Engineer: The target is the potassium-transporting ATPase B chain.

Target sequence: MKYDVSEVGEIEINTIVFDLNGTLQVQGSIPEGVRERLAKLRELGFSLVFFTGDARGNAHEIAEELGIEFRKCVNGAEKEAAMSDFDKETTAAIGNARIDIGTFRNAKLAIGTLQAEGIHTGILKHIDVLVPSINDALDFFLDEAAFKATMRT

Starting minibinder: MTSRQKRLIRVINRLKKVVRKHIKSPGIRRLFIQELNEIEQEVRNGDDPDVLQDELERAIRLVGQVMKREGLKNANEIVKALLKELHQ

Co-folded model of the target and the binder:
Amino acid sequence: MKYDVSEVGEIEINTIVFDLNGTLQVQGSIPEGVRERLAKLRELGFSLVFFTGDARGNAHEIAEELGIEFRKCVNGAEKEAAMSDFDKETTAAIGNARIDIGTFRNAKLAIGTLQAEGIHTGILKHIDVLVPSINDALDFFLDEAAFKATMRT
Amino acid sequence: MTSRQKRLIRVINRLKKVVRKHIKSPGIRRLFIQELNEIEQEVRNGDDPDVLQDELERAIRLVGQVMKREGLKNANEIVKALLKELHQ
């Protein structure tokens, strides 16, 4: 997806990387509207991937339910290393925790979410966009006018 | 305290007022106030003012993004005024 941002130039995002717990999944549940939005992003041609420690061994079931891929990552260092699988210049990262800082540093665009209580203040130094929920983060990519308005300043 | 440190403190206090007045989400409001309190303490401790100015500029821009998303029509004007003072 290419976004022509006035005074900044063209920003291209083709891949979105998510954390699972606290981001796509809140207290063990996928928030209402997430599946629909992920489906719309897939239709637009985004590559969508989540990172998980897979402690319960059900990551493939969650990936099938969400219709996206995953990578097993048990800590922040593994998340940071997994980012080398993606083109930094066209990859966005969405998360809410300190273990996501390595992911943020290795993405073109870093988005922090504040759902499910507690965003760590340490991530504010590493994000480009702050949104109140995962659905607002997904809508940011689906709404070209919102993307352009946010990135122009 | 240097004139630069005084300016940083003044901008921090202005941004706190903006956050309290305009940010509707209580969680986001608390998050910004906590970050600004931390930056203010670092200014008063004499930490690197170049680093702190960069962090404050990022905070101003993130506050502006949230205000715009929450429907505040003059969010860009508020951000511009704060950045102008920051860069004096």
């Amino acid at each position: 997806m290419k976004y022509d941002v006035s005074e900044v130039g063209e920003i291209e995002i083709n891949t979105i990387v998510f954390d699972l717990n606290g981001t796509l999944q809140v207290q063990g549940s996928i928030p209402e509207g997430v599946r629909e939005r992920l489906a719309k992003l897939r239709e637009l041609g985004f590559s969508l991937v989540f990172f998980t420690g897979d402690a319960r061994g059900n990551a493939h079931e969650i990936a099938e339910e969400l219709g996206i891929e995953f990578r097993k990552c048990v800590n922040g260092a593994e998340k940071e290393a997994a980012m080398s699988d993606f083109d930094k210049e066209t990859t966005a990262a969405i998360g809410n925790a300190r273990i996501d800082i390595g992911t943020f540093r290795n993405a073109k665009l870093a988005i922090g979410t504040l759902q499910a209580e507690g965003i760590h203040t340490g991530i504010l130094k590493h994000i480009d966009v702050l949104v109140p929920s995962i659905n607002d983060a997904l809508d940011f990519f689906l709404d070209e006018a919102a993307f352009k308005a946010t990135m122009r300043t | 305290m240097t004139s630069r440190q005084k300016r940083l403190i003044r901008v921090i206090n202005r941004l706190k007022k903006v956050v309290r007045k305009h940010i509707k989400s209580p969680g986001i409001r608390r998050l910004f106030i906590q970050e600004l309190n931390e930056i203010e303490q670092e200014v008063r401790n004499g930490d690197d003012p170049d680093v702190l100015q960069d962090e404050l500029e990022r905070a101003i821009r993130l506050v502006g993004q949230v205000m715009k998303r929450e429907g505040l029509k003059n969010a860009n004007e508020i951000v511009k005024a704060l950045l102008k003072e920051l860069h004096q």

Analyst: All structures and binding outcomes here are computed predictions, not measurements.

Engineer: Binder Glu35 rests on target Leu124, Glu38 grazes target Thr121, and Leu62 packs against target Ile127 and Val129. Does p.Glu35Arg + p.Glu38Asn + p.Leu62Glu cost us anything in binding?

Analyst: Yes, predicted binding falls, so the start remains the baseline. The variant cannot be placed reliably enough to read its contacts. Putting a carboxylate against hydrophobic side chains is a plausible cause, but no mutation is isolated.

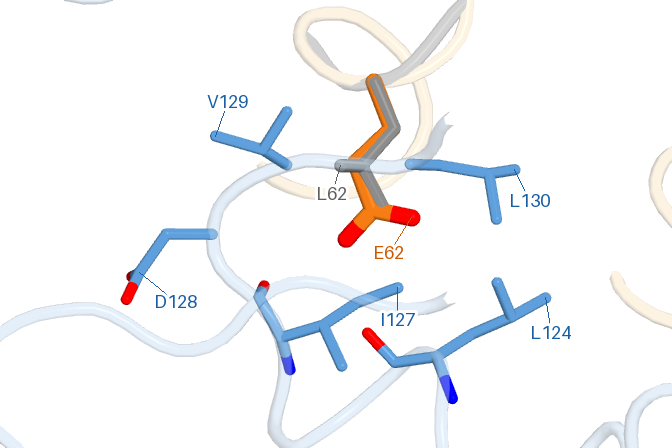
Binder p.Leu62Glu, overlaid on the earlier pose near target Ile127 and Val129, with the old side chain gray, the new orange and target residues blue. In every panel, a dashed line is a polar contact in that particular model; some don't hold up in repeat predictions, and the text doesn't count them.

Engineer: Binder Leu31, in helix 2, contacts target Ile119, Thr121 and Leu124. Is binding preserved, improved or reduced following p.Leu31Val?

Analyst: Greatly improved in the prediction, making this the baseline. Valine keeps target Ile119 and Leu124. Binder Glu38 gains a hydrogen bond to target Thr121 and Gln65 reaches target Val129, though Lys68 loses its bond to target Ala149. The shorter side chain may let the helix settle more comfortably.

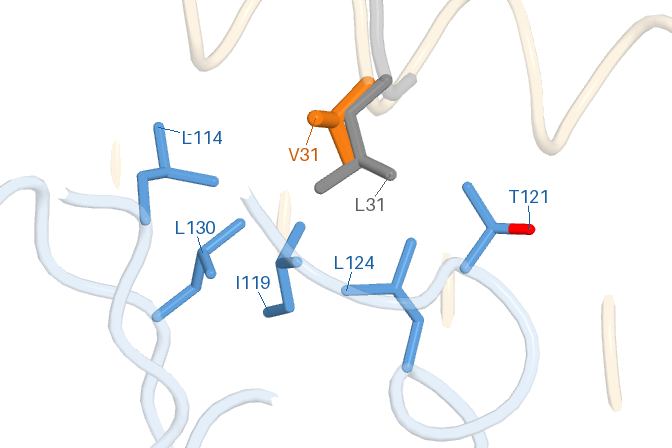
Binder p.Leu31Val beside target Ile119, Thr121 and Leu124.

Engineer: Binder Ile28 touches target Leu114 and Pro132, Ile39 has no stable partner, and Glu55 pairs with target Lys125. True or false: p.Ile28Phe + p.Ile39Leu + p.Glu55Asp makes a weaker binder.

Analyst: False, it is predicted to be stronger, and all three carry forward. Phe28 adds target Leu130 and Val131. Target Lys125 keeps its salt bridge through Asp55, gains another from binder Glu42, and brushes Leu39. The ring may cover the hydrophobic strand better, though the credit cannot be divided.

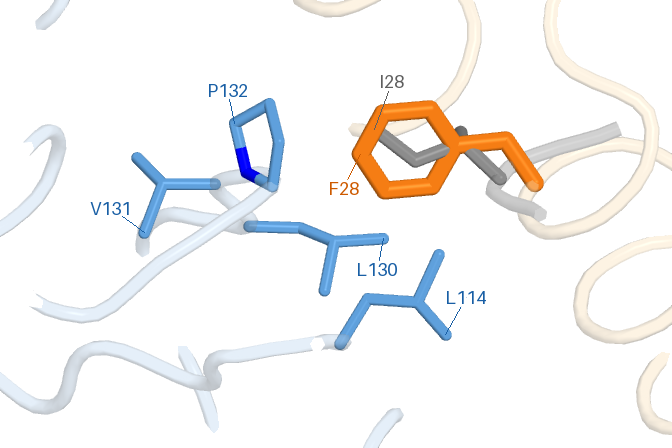
Binder p.Ile28Phe with target Leu114, Leu130, Val131 and Pro132.

Engineer: Binder Gln34 and Glu35 touch target Thr121, with Glu35 also on target Leu124 and Lys125. Binder Gln65 bonds to the target backbone at Asp128 and Leu130 and touches Thr150. Does p.Gln34Tyr + p.Glu35Leu + p.Gln65Tyr enhance affinity over the baseline?

Analyst: No, predicted affinity is sharply diminished. The binder shifts: Tyr34 meets target Ile119, Leu35 skims target Leu130, and Tyr65 keeps only target Thr150. Binder Glu38 and Arg69 lose hydrogen bonds, although Arg69 now pairs with target Asp136. Bulkier, less polar residues probably disrupt the bonding network together.

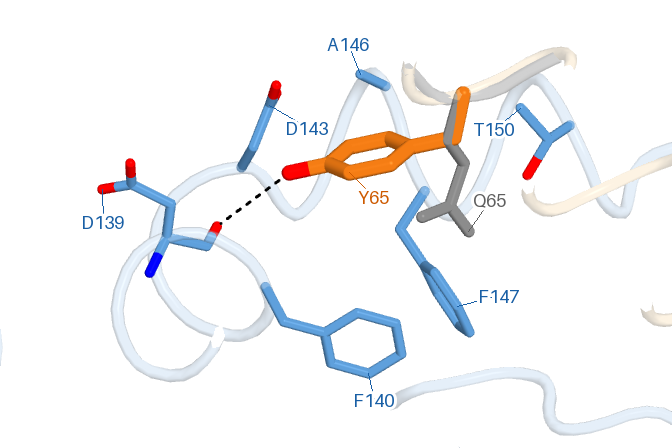
Binder p.Gln65Tyr, with the old binder overlaid on the new pose, near target Phe140, Phe147 and Thr150.

Engineer: Binder Val31 sits on target Ile119 and Leu124, and Glu35 on target Thr121, Leu124 and Lys125. Binder Arg58 bonds to the target backbone at Lys125 and Ile127 and pairs with Asp128. True or false: p.Val31Thr + p.Glu35Ala + p.Arg58Trp would favor binding.

Analyst: False; it is expected to disfavor binding heavily. Thr31 touches target Leu114 and Ile119, while Ala35 hardly reaches anything. Trp58 still bonds to backbone but cannot form the salt bridge, and binder Gln34, Glu38 and Glu42 lose their contacts. These losses likely add up.

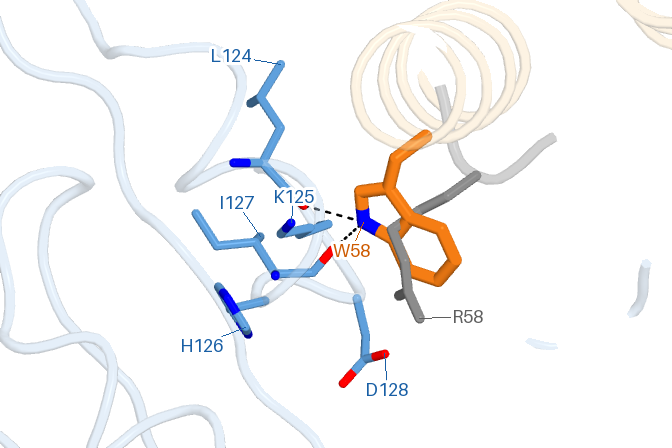
Binder p.Arg58Trp near target Lys125, Ile127 and Asp128.

Engineer: Binder Gly27 only grazes target Leu114. Does p.Gly27Pro improve complementarity?

Analyst: No, modelled binding is essentially unchanged, so glycine stays. Proline does rest against target Leu114, but that contact apparently adds little.

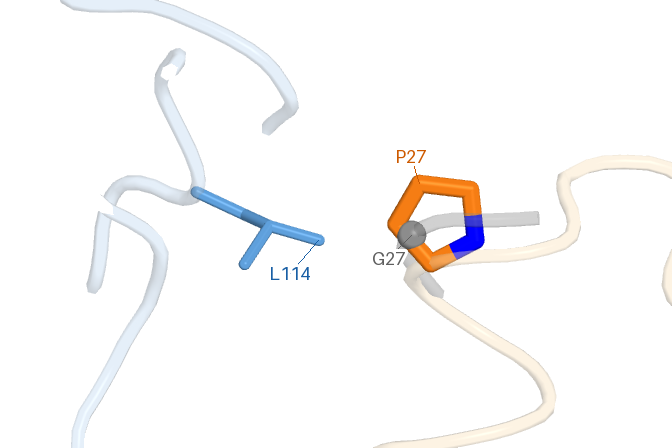
Binder p.Gly27Pro beside target Leu114.

Engineer: Binder Glu35 still lies against target Thr121, Leu124 and Lys125. Does p.Glu35His cost us anything?

Analyst: No, it gains predicted binding and joins the baseline. Histidine touches target Leu124 and Lys125. Its flat, mostly neutral ring may suit that partly hydrophobic surface, but no added contact explains the gain.

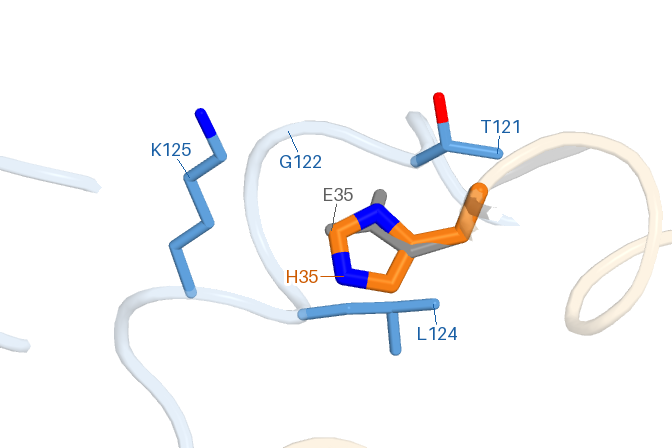
Binder p.Glu35His near target Thr121, Leu124 and Lys125.

Engineer: Binder Gln34 touches target Thr121, His35 covers target Leu124 and Lys125, and Leu39 brushes that lysine. Is binding preserved, improved or reduced following p.Gln34Asn + p.His35Gln + p.Leu39Glu?

Analyst: Reduced, by prediction. The shorter Asn34 scarcely reaches target Thr121, while Gln35 and Glu39 keep their predecessors' contacts. Losing the ring may matter, but the contacts leave the cause unclear.

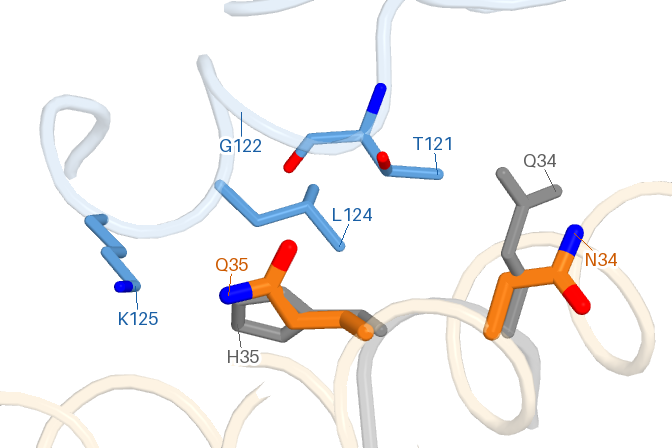
Binder p.Gln34Asn + p.His35Gln near target Thr121, Leu124 and Lys125.

Engineer: Binder Lys16, in helix 1, makes no lasting target contact. True or false: p.Lys16Ile weakens binding.

Analyst: False; computed binding barely shifts, and lysine stays. Isoleucine doesn't engage the target either, which is presumably why.

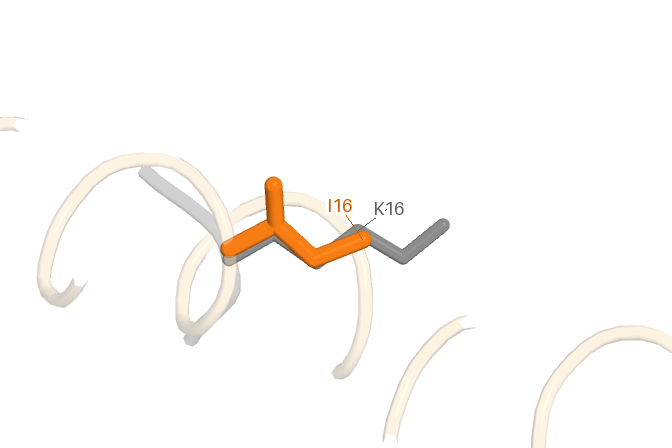
Binder p.Lys16Ile, with no target residue near enough to draw.

Engineer: Binder Gly27 skims target Leu114, His35 meets target Leu124 and Lys125, and Arg61 bonds to the backbone of target Thr153. Does p.Gly27Glu + p.His35Arg + p.Arg61Trp show enhanced affinity?

Analyst: No, predicted affinity is much diminished. Glu27 touches target Leu114, and Trp61 trades the hydrogen bond for packing against target Thr150, Met151 and Thr153. Arg35 puts positive charge beside target Lys125, which loses its salt bridges to binder Glu42 and Asp55. Repulsion is a likely contributor, though this round doesn't isolate it.

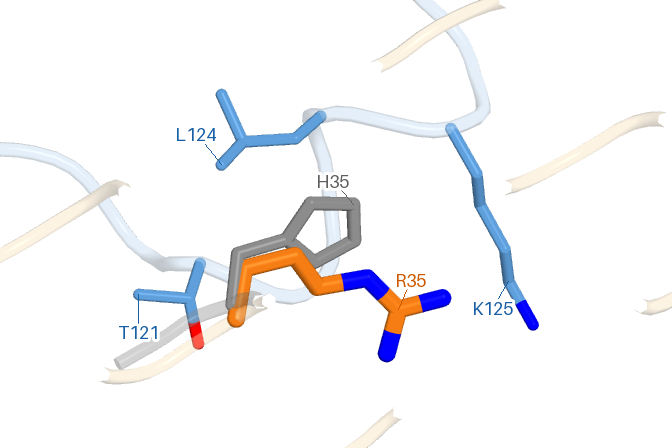
Binder p.His35Arg near target Thr121, Leu124 and Lys125.

Engineer: Binder Gln65 bonds to the backbone of target Asp128 and Leu130 and touches target Thr150. True or false: relative to the baseline, p.Gln65Thr would favor binding.

Analyst: False; the prediction disfavors it. Threonine keeps target Thr150 but loses both bonds, and binder Arg69 loses its bond to target Leu130. Threonine is probably too short to replace glutamine's amide, which can both donate and accept hydrogen bonds along the strand.

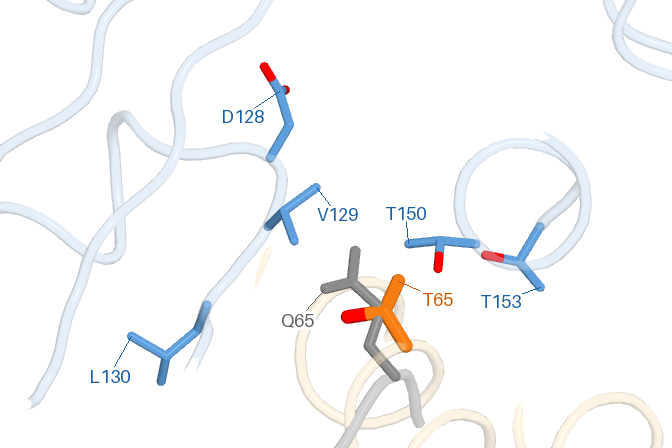
Binder p.Gln65Thr near target Asp128, Leu130 and Thr150.

Engineer: Binder Leu62 nestles among target Leu124, Ile127 and Val129. Does p.Leu62Met improve complementarity?

Analyst: No, modelled binding worsens. Methionine touches target Ile127 and Leu130 instead, and binder Gln65 loses its bond to the latter. Branched leucine seems to fit this patch better than a flexible, unbranched chain.

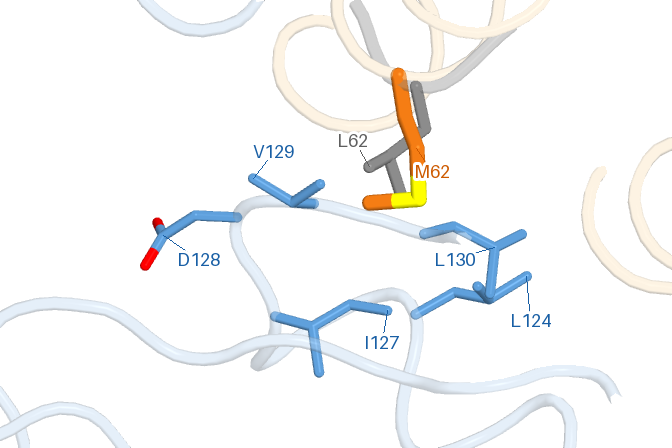
Binder p.Leu62Met among target Leu124, Ile127, Val129 and Leu130.

Engineer: Binder Thr2 and Gln5 have no consistent partners, and Gly27 grazes target Leu114. Does p.Thr2Ser + p.Gln5Glu + p.Gly27Ala cost us anything?

Analyst: No cost; predicted binding holds, and the baseline stands. Ser2 and Glu5 stay unengaged and Ala27 only brushes target Leu114, so the interface probably changes little.

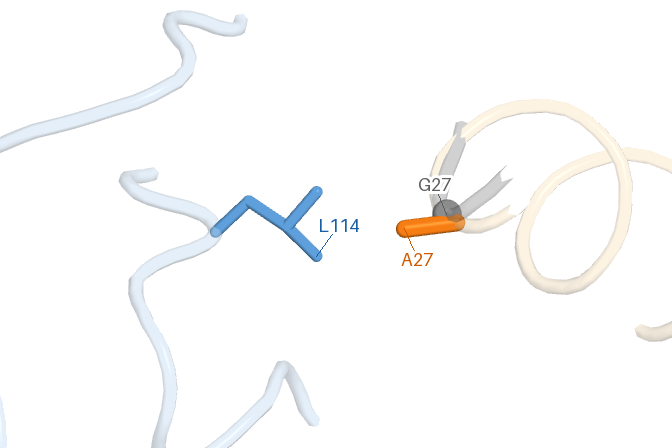
Binder p.Gly27Ala beside target Leu114.

Engineer: Binder Gln34 leans on target Thr121. Is binding preserved, improved or reduced following p.Gln34Leu?

Analyst: Preserved in the prediction, and glutamine stays. Leucine makes only glancing contact with target Thr121, suggesting that this packing contributes little.

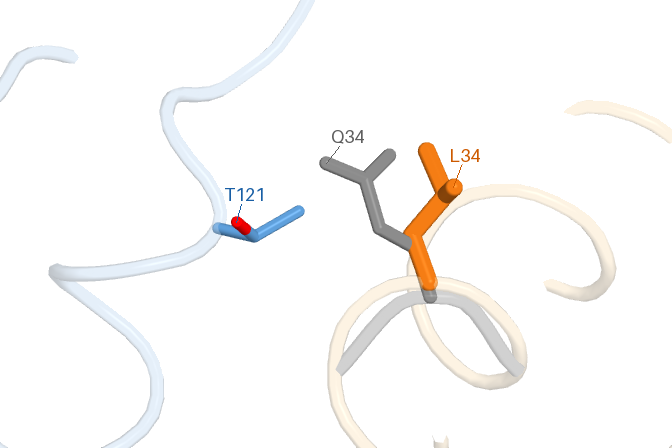
Binder p.Gln34Leu beside target Thr121.

Engineer: Binder His35 covers target Leu124 and Lys125, and Arg58 holds target Asp128 and the nearby backbone. Binder Arg69 bonds to the backbone of target Leu130 and touches target Val131. True or false: p.His35Arg + p.Arg58Lys + p.Arg69Tyr makes a weaker binder.

Analyst: True, it is predicted to be weaker. Arg35 again brings like charge near target Lys125, which loses its bridge to binder Glu42. Lys58 lacks arginine's salt bridge and backbone bonds. Tyr69 gives up its backbone bond, but touches target Val131 and Pro132 and bonds to target Asp136. The combined losses likely outweigh the gains.

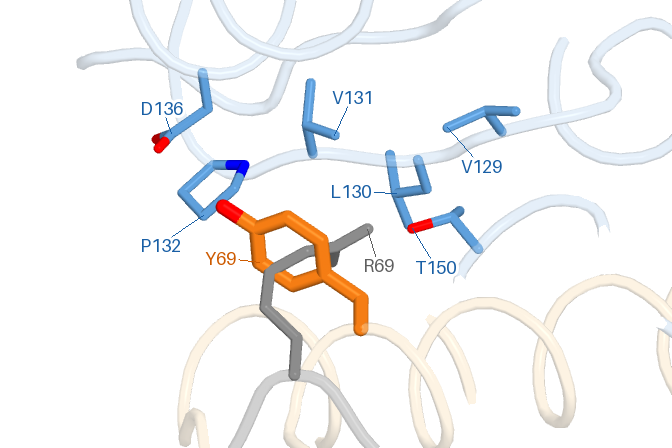
Binder p.Arg69Tyr near target Leu130, Val131, Pro132 and Asp136.

Engineer: Which design ranks highest overall?

Analyst: The one carrying p.Ile28Phe + p.Leu31Val + p.Glu35His + p.Ile39Leu + p.Glu55Asp. It has a confidently modelled interface and is predicted to bind far better than the start.

Final sequence: MTSRQKRLIRVINRLKKVVRKHIKSPGFRRVFIQHLNELEQEVRNGDDPDVLQDDLERAIRLVGQVMKREGLKNANEIVKALLKELHQ

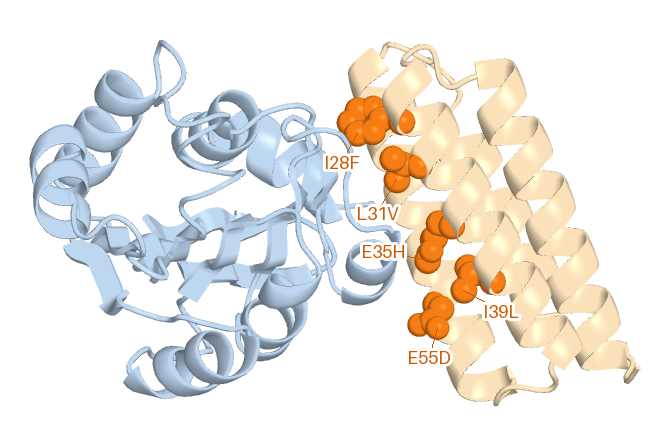
The final complex, with the target pale blue, the binder pale orange and side chains that differ from the start as orange spheres.

Engineer: What does this target want from a binder?

Analyst: On binder helix 2, the predictions favor a compact valine at 31 and histidine at 35, both against target Leu124, with Glu38 bonding to target Thr121. Binder Phe28 and Phe32 cover target Leu130, and acids at 42 and 55 pair with target Lys125, though Phe28 and Asp55 are favored only as part of a group.

On helix 3, they favor leucine at 62 for the hydrophobic patch, and long polar side chains that reach the target backbone: Gln65 and, on evidence from combined mutations, Arg58, Arg61 and Arg69. Binder positions 2, 5, 16, 27 and 34 tolerate some substitution without benefit.

They disfavor threonine at 65 and methionine at 62. With less certainty, they also argue against charge at 62, aromatics replacing the backbone-binding residues, and arginine at 35 beside target Lys125.